Scientist: The surface this nanobody covers is a patch of helix, strand and loop on a DUF2442 domain-containing protein from Acetobacteraceae.

The target sequence is: MIEEQRITGAHMAPGYRLHLTFADGAQGVVDLAPLVARGKVYRAIEAAPGAFRLVFDGTAIEWPDGAGDVVDFCADALRMQMVPARAAAE

The starting nanobody is: QVKLEESGGGLVQAGGSLRLSCAASGSLSSYKVIGWFRQAPGKEREFVADILISRNTPYYADSVKGRFTIYRDNYKNTVYLQMNSLKPEDTAVYYCNAVLRGSIVEYWGQGTQVTVSS

A model of the two together, with the target as the first chain:
Amino acid sequence: MIEEQRITGAHMAPGYRLHLTFADGAQGVVDLAPLVARGKVYRAIEAAPGAFRLVFDGTAIEWPDGAGDVVDFCADALRMQMVPARAAAE
Amino acid sequence: QVKLEESGGGLVQAGGSLRLSCAASGSLSSYKVIGWFRQAPGKEREFVADILISRNTPYYADSVKGRFTIYRDNYKNTVYLQMNSLKPEDTAVYYCNAVLRGSIVEYWGQGTQVTVSS
């Protein structure tokens, strides 16, 4: 859409459940546990689940991996996959 | 949209080798990670190997370290799993799996059977 998805708030709950708030007020949860369970590519999330940053004015979220790289996700991809805070649609 | 096509499975005697191929749609540069999982009858699907596309860094399950090698060919947009010193316990359907850059969505291939006879 012409309007970029922009994350304005995030927190990591136990079990790698990432809670998100977007600029339009939408809220939801993304389950990152499947990715954390894959080998070591997503180990930065496992090592410090809450150590993310919102970058590019909230259009992405990233975890530094200690080697100068990042594990990152686009806000619009997260918006498409999140379970809204009210699981039944309003 | 994302398509993953596995090949290279078959029947081999213990101690033998096979090379699996996963042809990925589009350019490999679009992917964060491509890898392999396997599922034996009556067991859960388990991780085998991944390759981090941006850095060409492989990762392996402990059960396959030293015997399996994952690598890629950017020209063919294909990821390979070279399996050496195969054991009967390596018998499984092997699935290619991929995640695009910036995404959390996993894509799966149809699977290719590997059977290792004793």
């Amino acid at each position: 859409m012409i309007e970029e998805q922009r994350i304005t708030g995030a927190h990591m709950a136990p079990g790698y459940r990432l809670h998100l708030t977007f600029a339009d007020g939408a809220q939801g949860v993304v389950d990152l546990a499947p990715l954390v369970a894959r080998g070591k590519v997503y180990r930065a999330i496992e090592a410090a689940p809450g150590a993310f940053r919102l970058v590019f004015d909230g259009t992405a979220i990233e975890w530094p991996d200690g080697a100068g790289d990042v594990v990152d996700f686009c806000a619009d991809a997260l918006r498409m996959q999140m379970v809204p805070a009210r699981a039944a649609a309003e | 949209q994302v398509k993953l096509e596995e090949s290279g499975g078959g029947l081999v005697q213990a101690g033998g080798s096979l090379r699996l191929s996963c042809a990925a749609s589009g350019s490999l540069s679009s992917y964060k990670v491509i890898g392999w999982f396997r599922q034996a009858p009556g067991k859960e699907r388990e991780f085998v190997a991944d390759i981090l596309i941006s850095r060409n860094t492989p990762y392996y399950a402990d059960s396959v370290k030293g015997r399996f090698t994952i690598y890629r060919d950017n020209y063919k947009n294909t990821v390979y799993l070279q399996m050496n010193s195969l054991k009967p316990e390596d018998t499984a359907v092997y699935y290619c799996n991929a995640v695009l850059r910036g995404s959390i969505v996993e894509y799966w291939g149809q699977g290719t059977q590997v059977t290792v006879s004793s």

Colleague: Every structure and binding effect here is computed, not measured. Numbering runs sequentially along each chain, without an antibody scheme.

Scientist: In the binder's CDR3, Glu106 lies against target Arg38 and forms a salt bridge with it. Is the Glu106 to Asp candidate predicted to be a weaker or stronger partner?

Colleague: Far weaker, it appears, with no reliable bound arrangement. Asp keeps the charge but is one carbon shorter, so reach probably matters. The starting design stays.

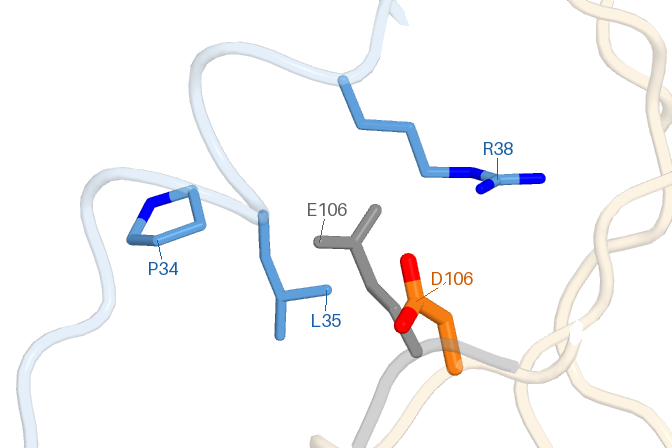
Binder Glu106 to Asp, with the old side chain gray, the new one orange, and target Pro34, Leu35 and Arg38 blue. These views use one predicted model apiece and draw its polar contacts as dashes; a bond that most other predictions lack is treated as absent in the text.

Scientist: Binder Tyr59 contacts target Lys40, Val41 and Arg43, while binder Ile104 rests on target Leu35, Phe73 and Gln81. Evaluate Tyr59 to Arg with Ile104 to Phe: better, worse or equivalent?

Colleague: A far worse predicted binder, which cannot be placed confidently. Arg may repel the basic target residues, or Phe may be too bulky.

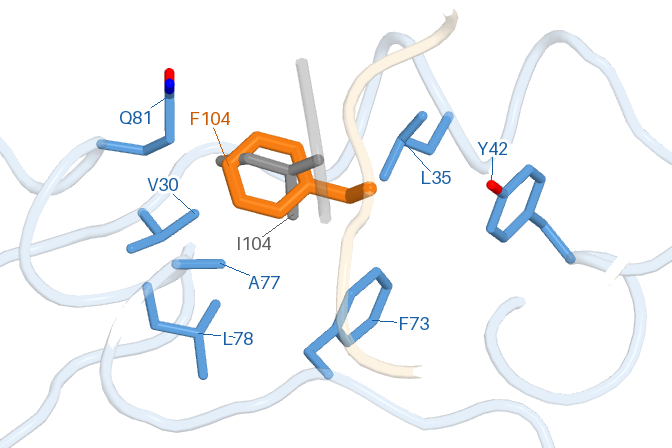
Binder Ile104 to Phe, with target Leu35, Phe73, Leu78 and Gln81.

Scientist: Binder Ile34, in CDR1, grazes target Arg38. Would Ile34 to Val, with Tyr59 to Glu in CDR2 beside target Lys40, be expected to mature affinity?

Colleague: Yes, predicted affinity improves, making this the best design so far. Val34 makes no steady contact, while Glu59 meets target Gly39 and hydrogen-bonds to the backbone of Lys40 and Val41. A few packing contacts disappear elsewhere. An acid plausibly suits those backbone amides, but neither change is isolated.

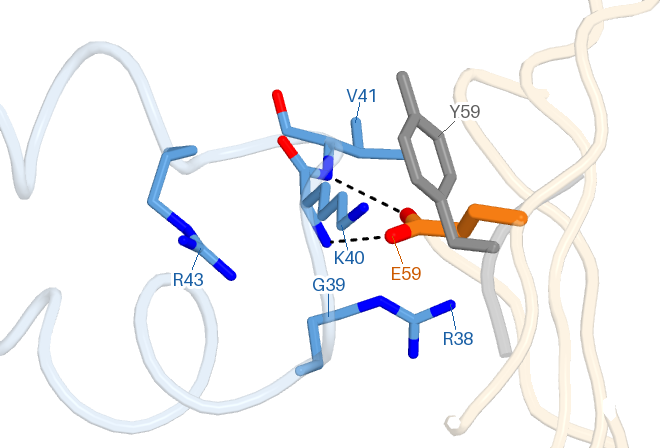
Binder Tyr59 to Glu, with target Gly39, Lys40 and Val41.

Scientist: Binder Leu52, in CDR2, just brushes target Val41. Does Leu52 to Phe impair modelled binding?

Colleague: Yes, severely, in the prediction. Phe settles against target Val41, but binder Phe47 loses target Gly39 and binder Ile104 loses target Leu32. The ring may shift the whole fit.

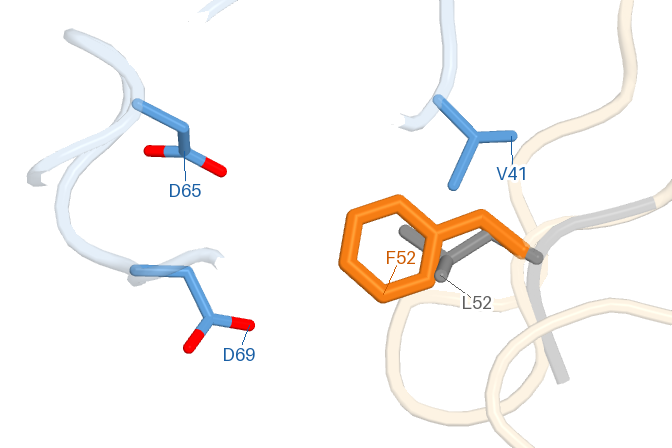
Binder Leu52 to Phe, with target Val41, Asp65 and Asp69.

Scientist: Binder Asp50, in CDR2, forms a salt bridge with target Arg38, and Gly102, in CDR3, bonds backbone to backbone with target Cys74. Does Asp50 to Arg with Gly102 to Leu make a weaker or stronger predicted partner?

Colleague: Far weaker, it appears, with no convincing modelled complex. Arg would face another positive charge, and Leu might crowd the backbone pairing.

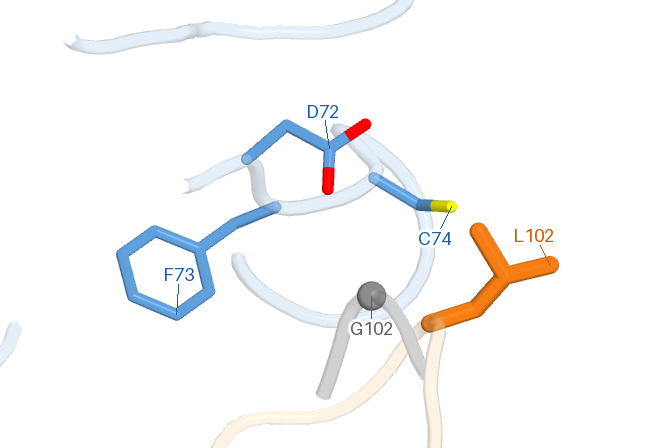
Binder Gly102 to Leu, laid onto the earlier design's pose, with target Asp72, Phe73 and Cys74.

Scientist: Binder Lys32, in CDR1, touches target Val41 and hydrogen-bonds to the target's Val70 backbone. Is Lys32 to Arg better, worse or equivalent?

Colleague: A worse predicted binder. Arg trades both contacts for a salt bridge with target Asp72, suggesting that Lys fits this spot better.

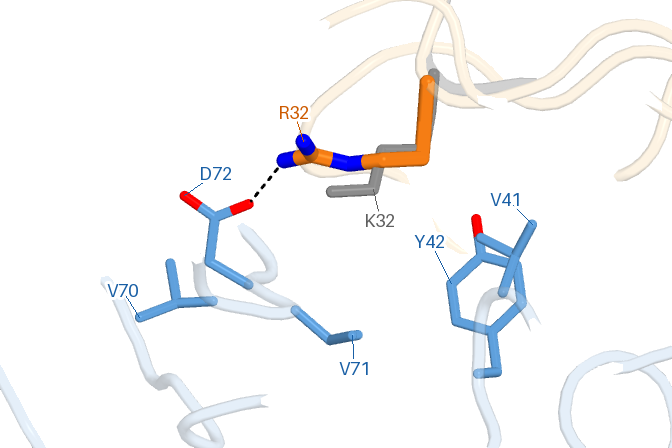
Binder Lys32 to Arg, with target Val41, Val70 and Asp72.

Scientist: Binder Glu106 now touches target Leu35 and pairs with target Arg38. Would Glu106 to Gln be predicted to mature affinity?

Colleague: Yes, computed affinity rises, and this becomes the best design so far. Gln gives up the salt bridge, keeps target Leu35 and hydrogen-bonds to the target's Pro34 backbone. Binder Lys32 also gains a salt bridge with target Asp69. Gln probably benefits from keeping Glu's length while adding a hydrogen-bond donor.

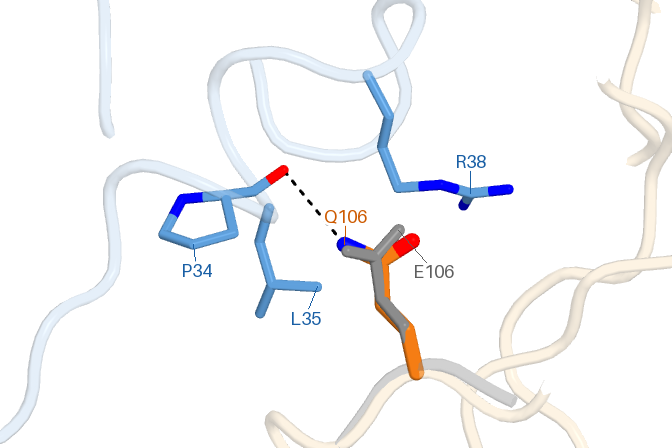
Binder Glu106 to Gln, with target Pro34, Leu35 and Arg38.

Scientist: Binder Glu59 holds the target backbone at Lys40 and Val41, and binder Ile104 contacts target Val30, Leu32, Leu35, Phe73 and Gln81. Does Glu59 to Tyr with Ile104 to Pro impair modelled binding?

Colleague: No, predicted binding is about the same, and neither change is kept. Tyr lies against target Lys40 and Val41 without the backbone bonds, while Pro meets target Val30, Phe73, Leu78 and Gln81. Both may be tolerated, or their effects may cancel.

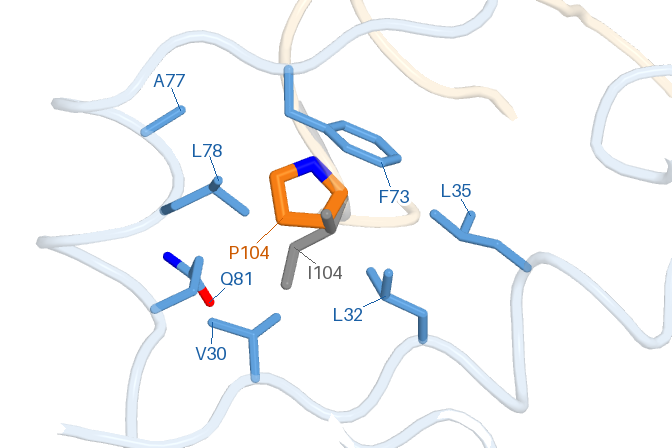
Binder Ile104 to Pro, with target Val30, Phe73, Leu78 and Gln81.

Scientist: Binder Ser54, in CDR2, skims target Asp69, and Ser103, in CDR3, skims target Leu35, Tyr42, Phe73 and Ala77. Is Ser54 to Arg with Ser103 to Arg predicted to be weaker or stronger?

Colleague: Stronger, the prediction suggests, so both join the best design so far. Arg54 remains peripheral, while Arg103 forms a salt bridge with target Asp76 and rests on target Ala77. Binder Ile104 gains target Leu78, though some other packing is lost. The new charge pair is a plausible cause, but the changes come together.

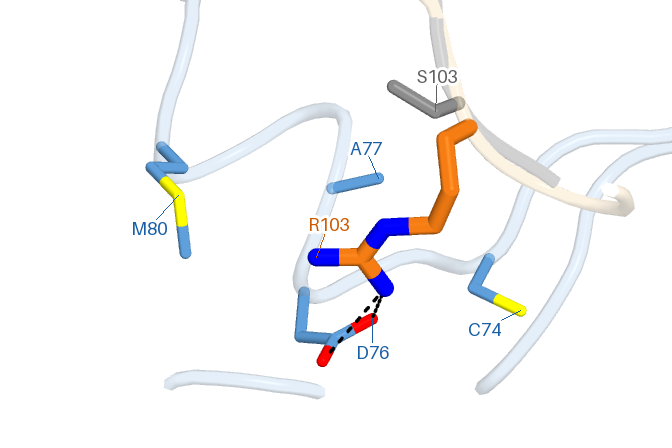
Binder Ser103 to Arg, with target Asp76, Ala77 and Met80.

Scientist: Binder Leu52 now sits against target Val41 and Asp69, and Asn97, in CDR3, hydrogen-bonds to target Arg38. Evaluate Leu52 to Val with Asn97 to Asp.

Colleague: A far worse predicted binder. Asp97 forms a salt bridge with target Arg38, but Val52 keeps only target Val41. Binder Arg55 replaces Lys32 in pairing with target Asp69, and binder Gln106 loses its backbone bond. Those losses may outweigh the new salt bridges.

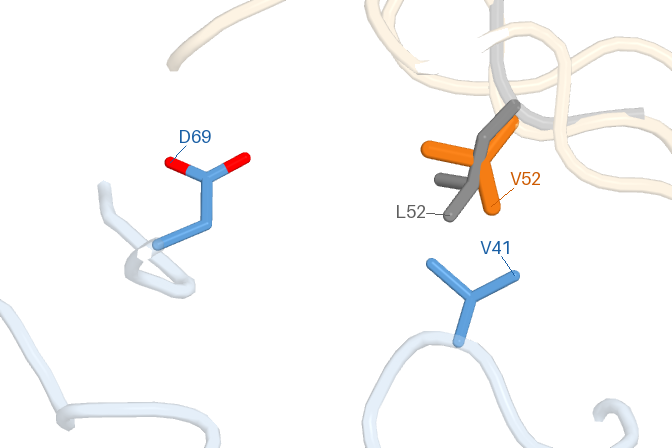
Binder Leu52 to Val, with target Val41 and Asp69.

Scientist: Binder Arg54 hardly reaches target Asp69, and binder Gly102 pairs with the target's Cys74 backbone. Would Arg54 to Met with Gly102 to Asp be expected to mature affinity?

Colleague: No, predicted affinity erodes sharply, and no dependable pose emerges. Repulsion between the new acid and target Asp72 is one possibility.

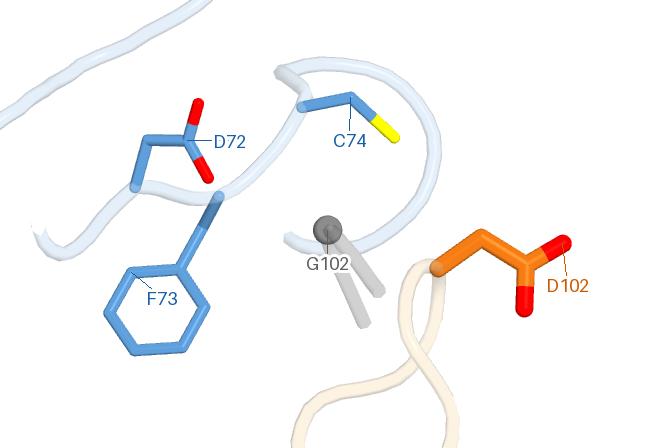
Binder Gly102 to Asp, with target Asp72, Phe73 and Cys74.

Scientist: Binder Asn97 bonds to target Arg38, and binder Arg103 engages target Asp76 and Ala77. Does Asn97 to Pro with Arg103 to Gly impair computed binding?

Colleague: Yes, predicted binding is greatly impaired. Pro still contacts target Arg38, but Gly cannot make the salt bridge to target Asp76, and binder Lys32, Phe47 and Glu59 lose contacts. Either change could also reshape CDR3.

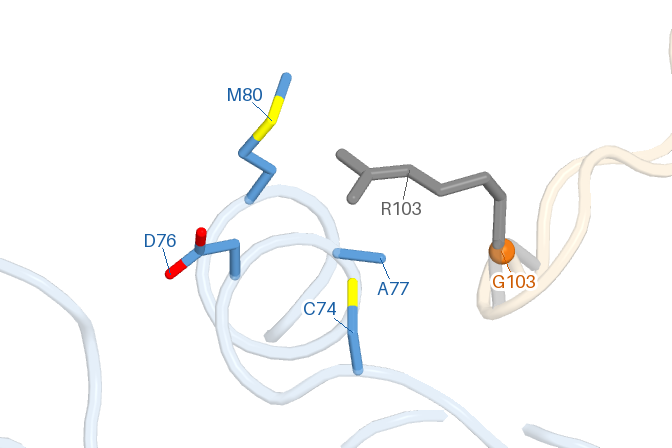
Binder Arg103 to Gly, with target Asp76, Ala77 and Met80.

Scientist: Binder Arg54 grazes target Asp69, while binder Gln106 holds target Pro34 and Leu35. Is Arg54 to His with Gln106 to Trp a weaker or stronger modelled partner?

Colleague: Far weaker, by prediction. His makes no lasting contact, and Trp turns to target Arg38, Val41 and Tyr42. Binder Val33, Phe47 and Glu59 lose contacts along that stretch, so the large ring may displace them.

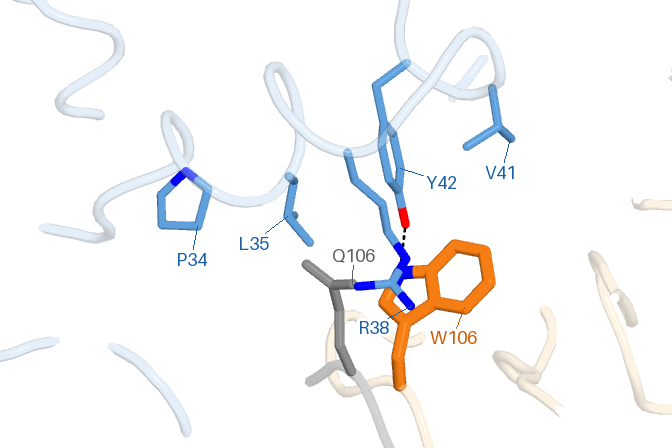
Binder Gln106 to Trp, with target Arg38, Val41 and Tyr42.

Scientist: Binder Gly35, in CDR1, brushes target Arg38, and Val105, in CDR3, leans on target Gln81. Is Gly35 to Pro with Val105 to Ile better, worse or equivalent?

Colleague: A far worse predicted binder, with no trustworthy placement. Proline might distort the binder's backbone, but there are no contacts to settle the cause.

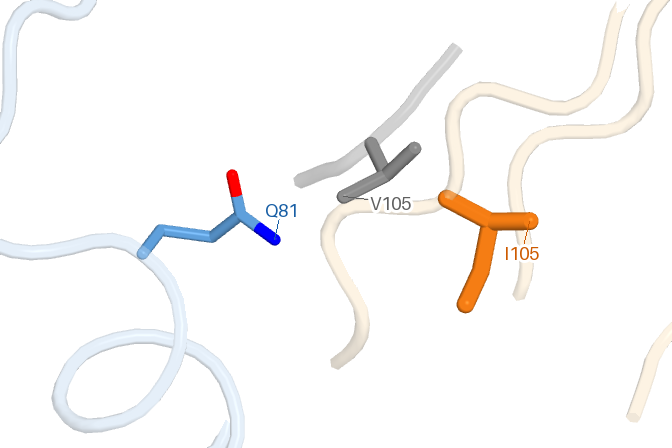
Binder Val105 to Ile, with target Gln81.

Scientist: Binder Val33, in CDR1, nestles against target Arg38 and Val41. Would Val33 to Trp mature modelled affinity?

Colleague: No, predicted affinity falls steeply. Trp keeps both contacts and adds packing and a hydrogen bond with target Tyr42. However, binder Lys32 loses its salt bridge and binder Phe47 loses target Gly39, perhaps because the bulk pushes the surfaces apart.

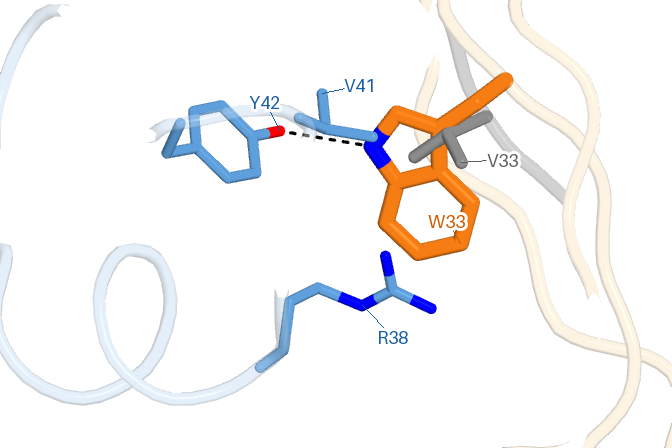
Binder Val33 to Trp, with target Arg38, Val41 and Tyr42.

Scientist: With binder Leu52 touching both target Val41 and Asp69 in the best design so far, does Leu52 to Phe impair predicted binding?

Colleague: Yes, modelled binding suffers badly. Phe retains only target Val41, and the same binder Lys32 and Phe47 contacts disappear. The ring seems to fit poorly in either background.

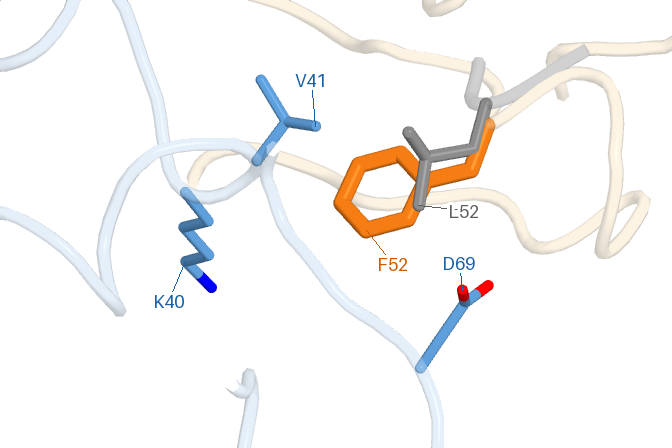
Binder Leu52 to Phe, with target Lys40, Val41 and Asp69.

Scientist: Binder Gly102 bonds to the target's Cys74 backbone. Is the Gly102 to Glu candidate expected to be weaker or stronger?

Colleague: Weaker, it appears from the prediction. Glu preserves that bond and adds packing with target Phe73 and Cys74, but sits near target Asp72. The like charges probably cost more than the packing gains.

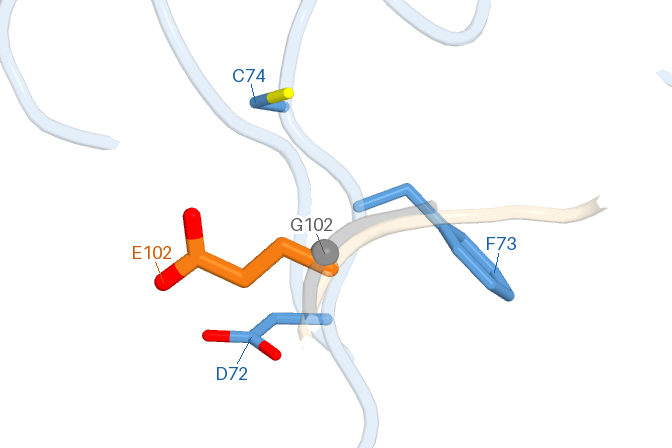
Binder Gly102 to Glu, with target Asp72, Phe73 and Cys74.

Scientist: Take binder Gly102, at target Cys74, and binder Gln106, at target Pro34 and Leu35. Evaluate Gly102 to His with Gln106 to Tyr.

Colleague: A far worse predicted binder, without a credible docked position. Either ring could crowd the CDR3 interface.

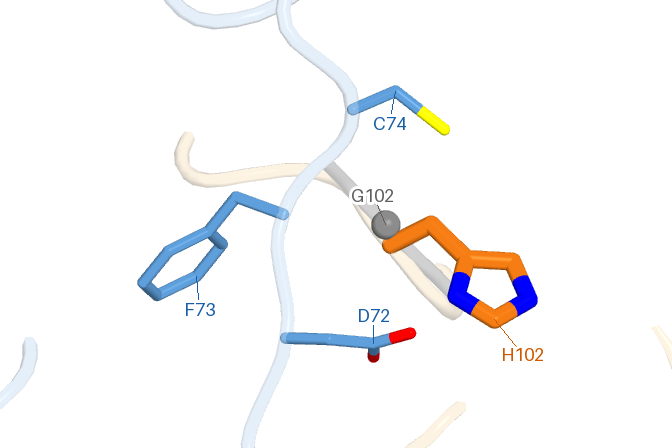
Binder Gly102 to His, with target Asp72, Phe73 and Cys74.

Scientist: Binder Asp50 pairs with target Arg38. Would Asp50 to Tyr be predicted to mature affinity?

Colleague: No, computed affinity drops sharply. Tyr contacts target Val41 and bonds to its backbone, while binder Glu59 swaps a backbone bond for a salt bridge at target Lys40. Leaving target Arg38 without its acidic partner is the likely cost.

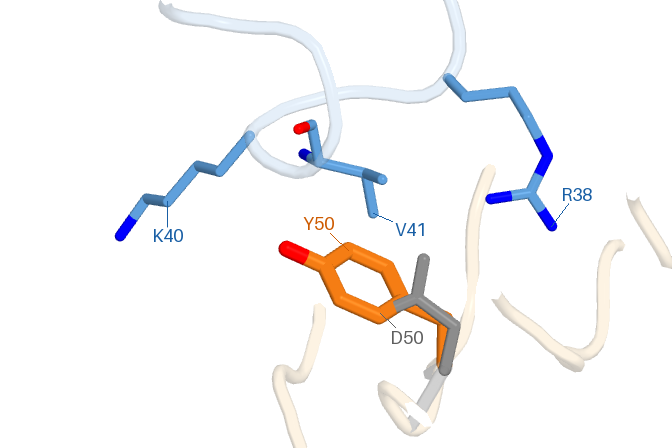
Binder Asp50 to Tyr, with target Arg38, Lys40 and Val41.

Scientist: Which design comes out best overall?

Colleague: The one carrying Ile34 to Val, Ser54 to Arg, Tyr59 to Glu, Ser103 to Arg and Glu106 to Gln. It is predicted to bind far better than the start, with a confidently modelled interface.

Its sequence is: QVKLEESGGGLVQAGGSLRLSCAASGSLSSYKVVGWFRQAPGKEREFVADILIRRNTPEYADSVKGRFTIYRDNYKNTVYLQMNSLKPEDTAVYYCNAVLRGRIVQYWGQGTQVTVSS

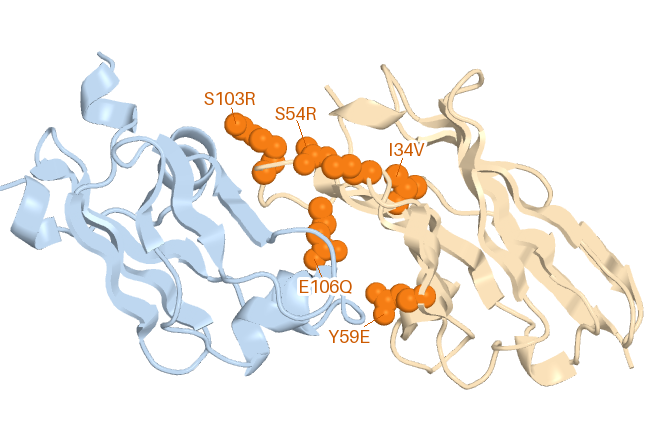
The whole final complex, with the target pale blue, the binder pale orange and side chains that differ from the start as orange spheres.

Scientist: What does this target want from a binder?

Colleague: The predictions favor surrounding target Arg38 with an acid at binder position 50, a hydrogen bond from Asn97, and packing from Val33 and Phe37. They also favor bonds to the target's backbone, made by binder Lys32, Glu59, Gly102 and Gln106, though the case for Glu59 is less clear. Binder Ile104 supplies a compact nonpolar side chain for target Leu35, Phe73 and Leu78, while binder Lys32 and Arg103 offer positive charges to target Asp69 and Asp76.

They disfavor large rings at binder positions 33, 50 and 52, an acid at 102, and shortening 106 to Asp. A new contact tends not to pay when it disturbs those already in place.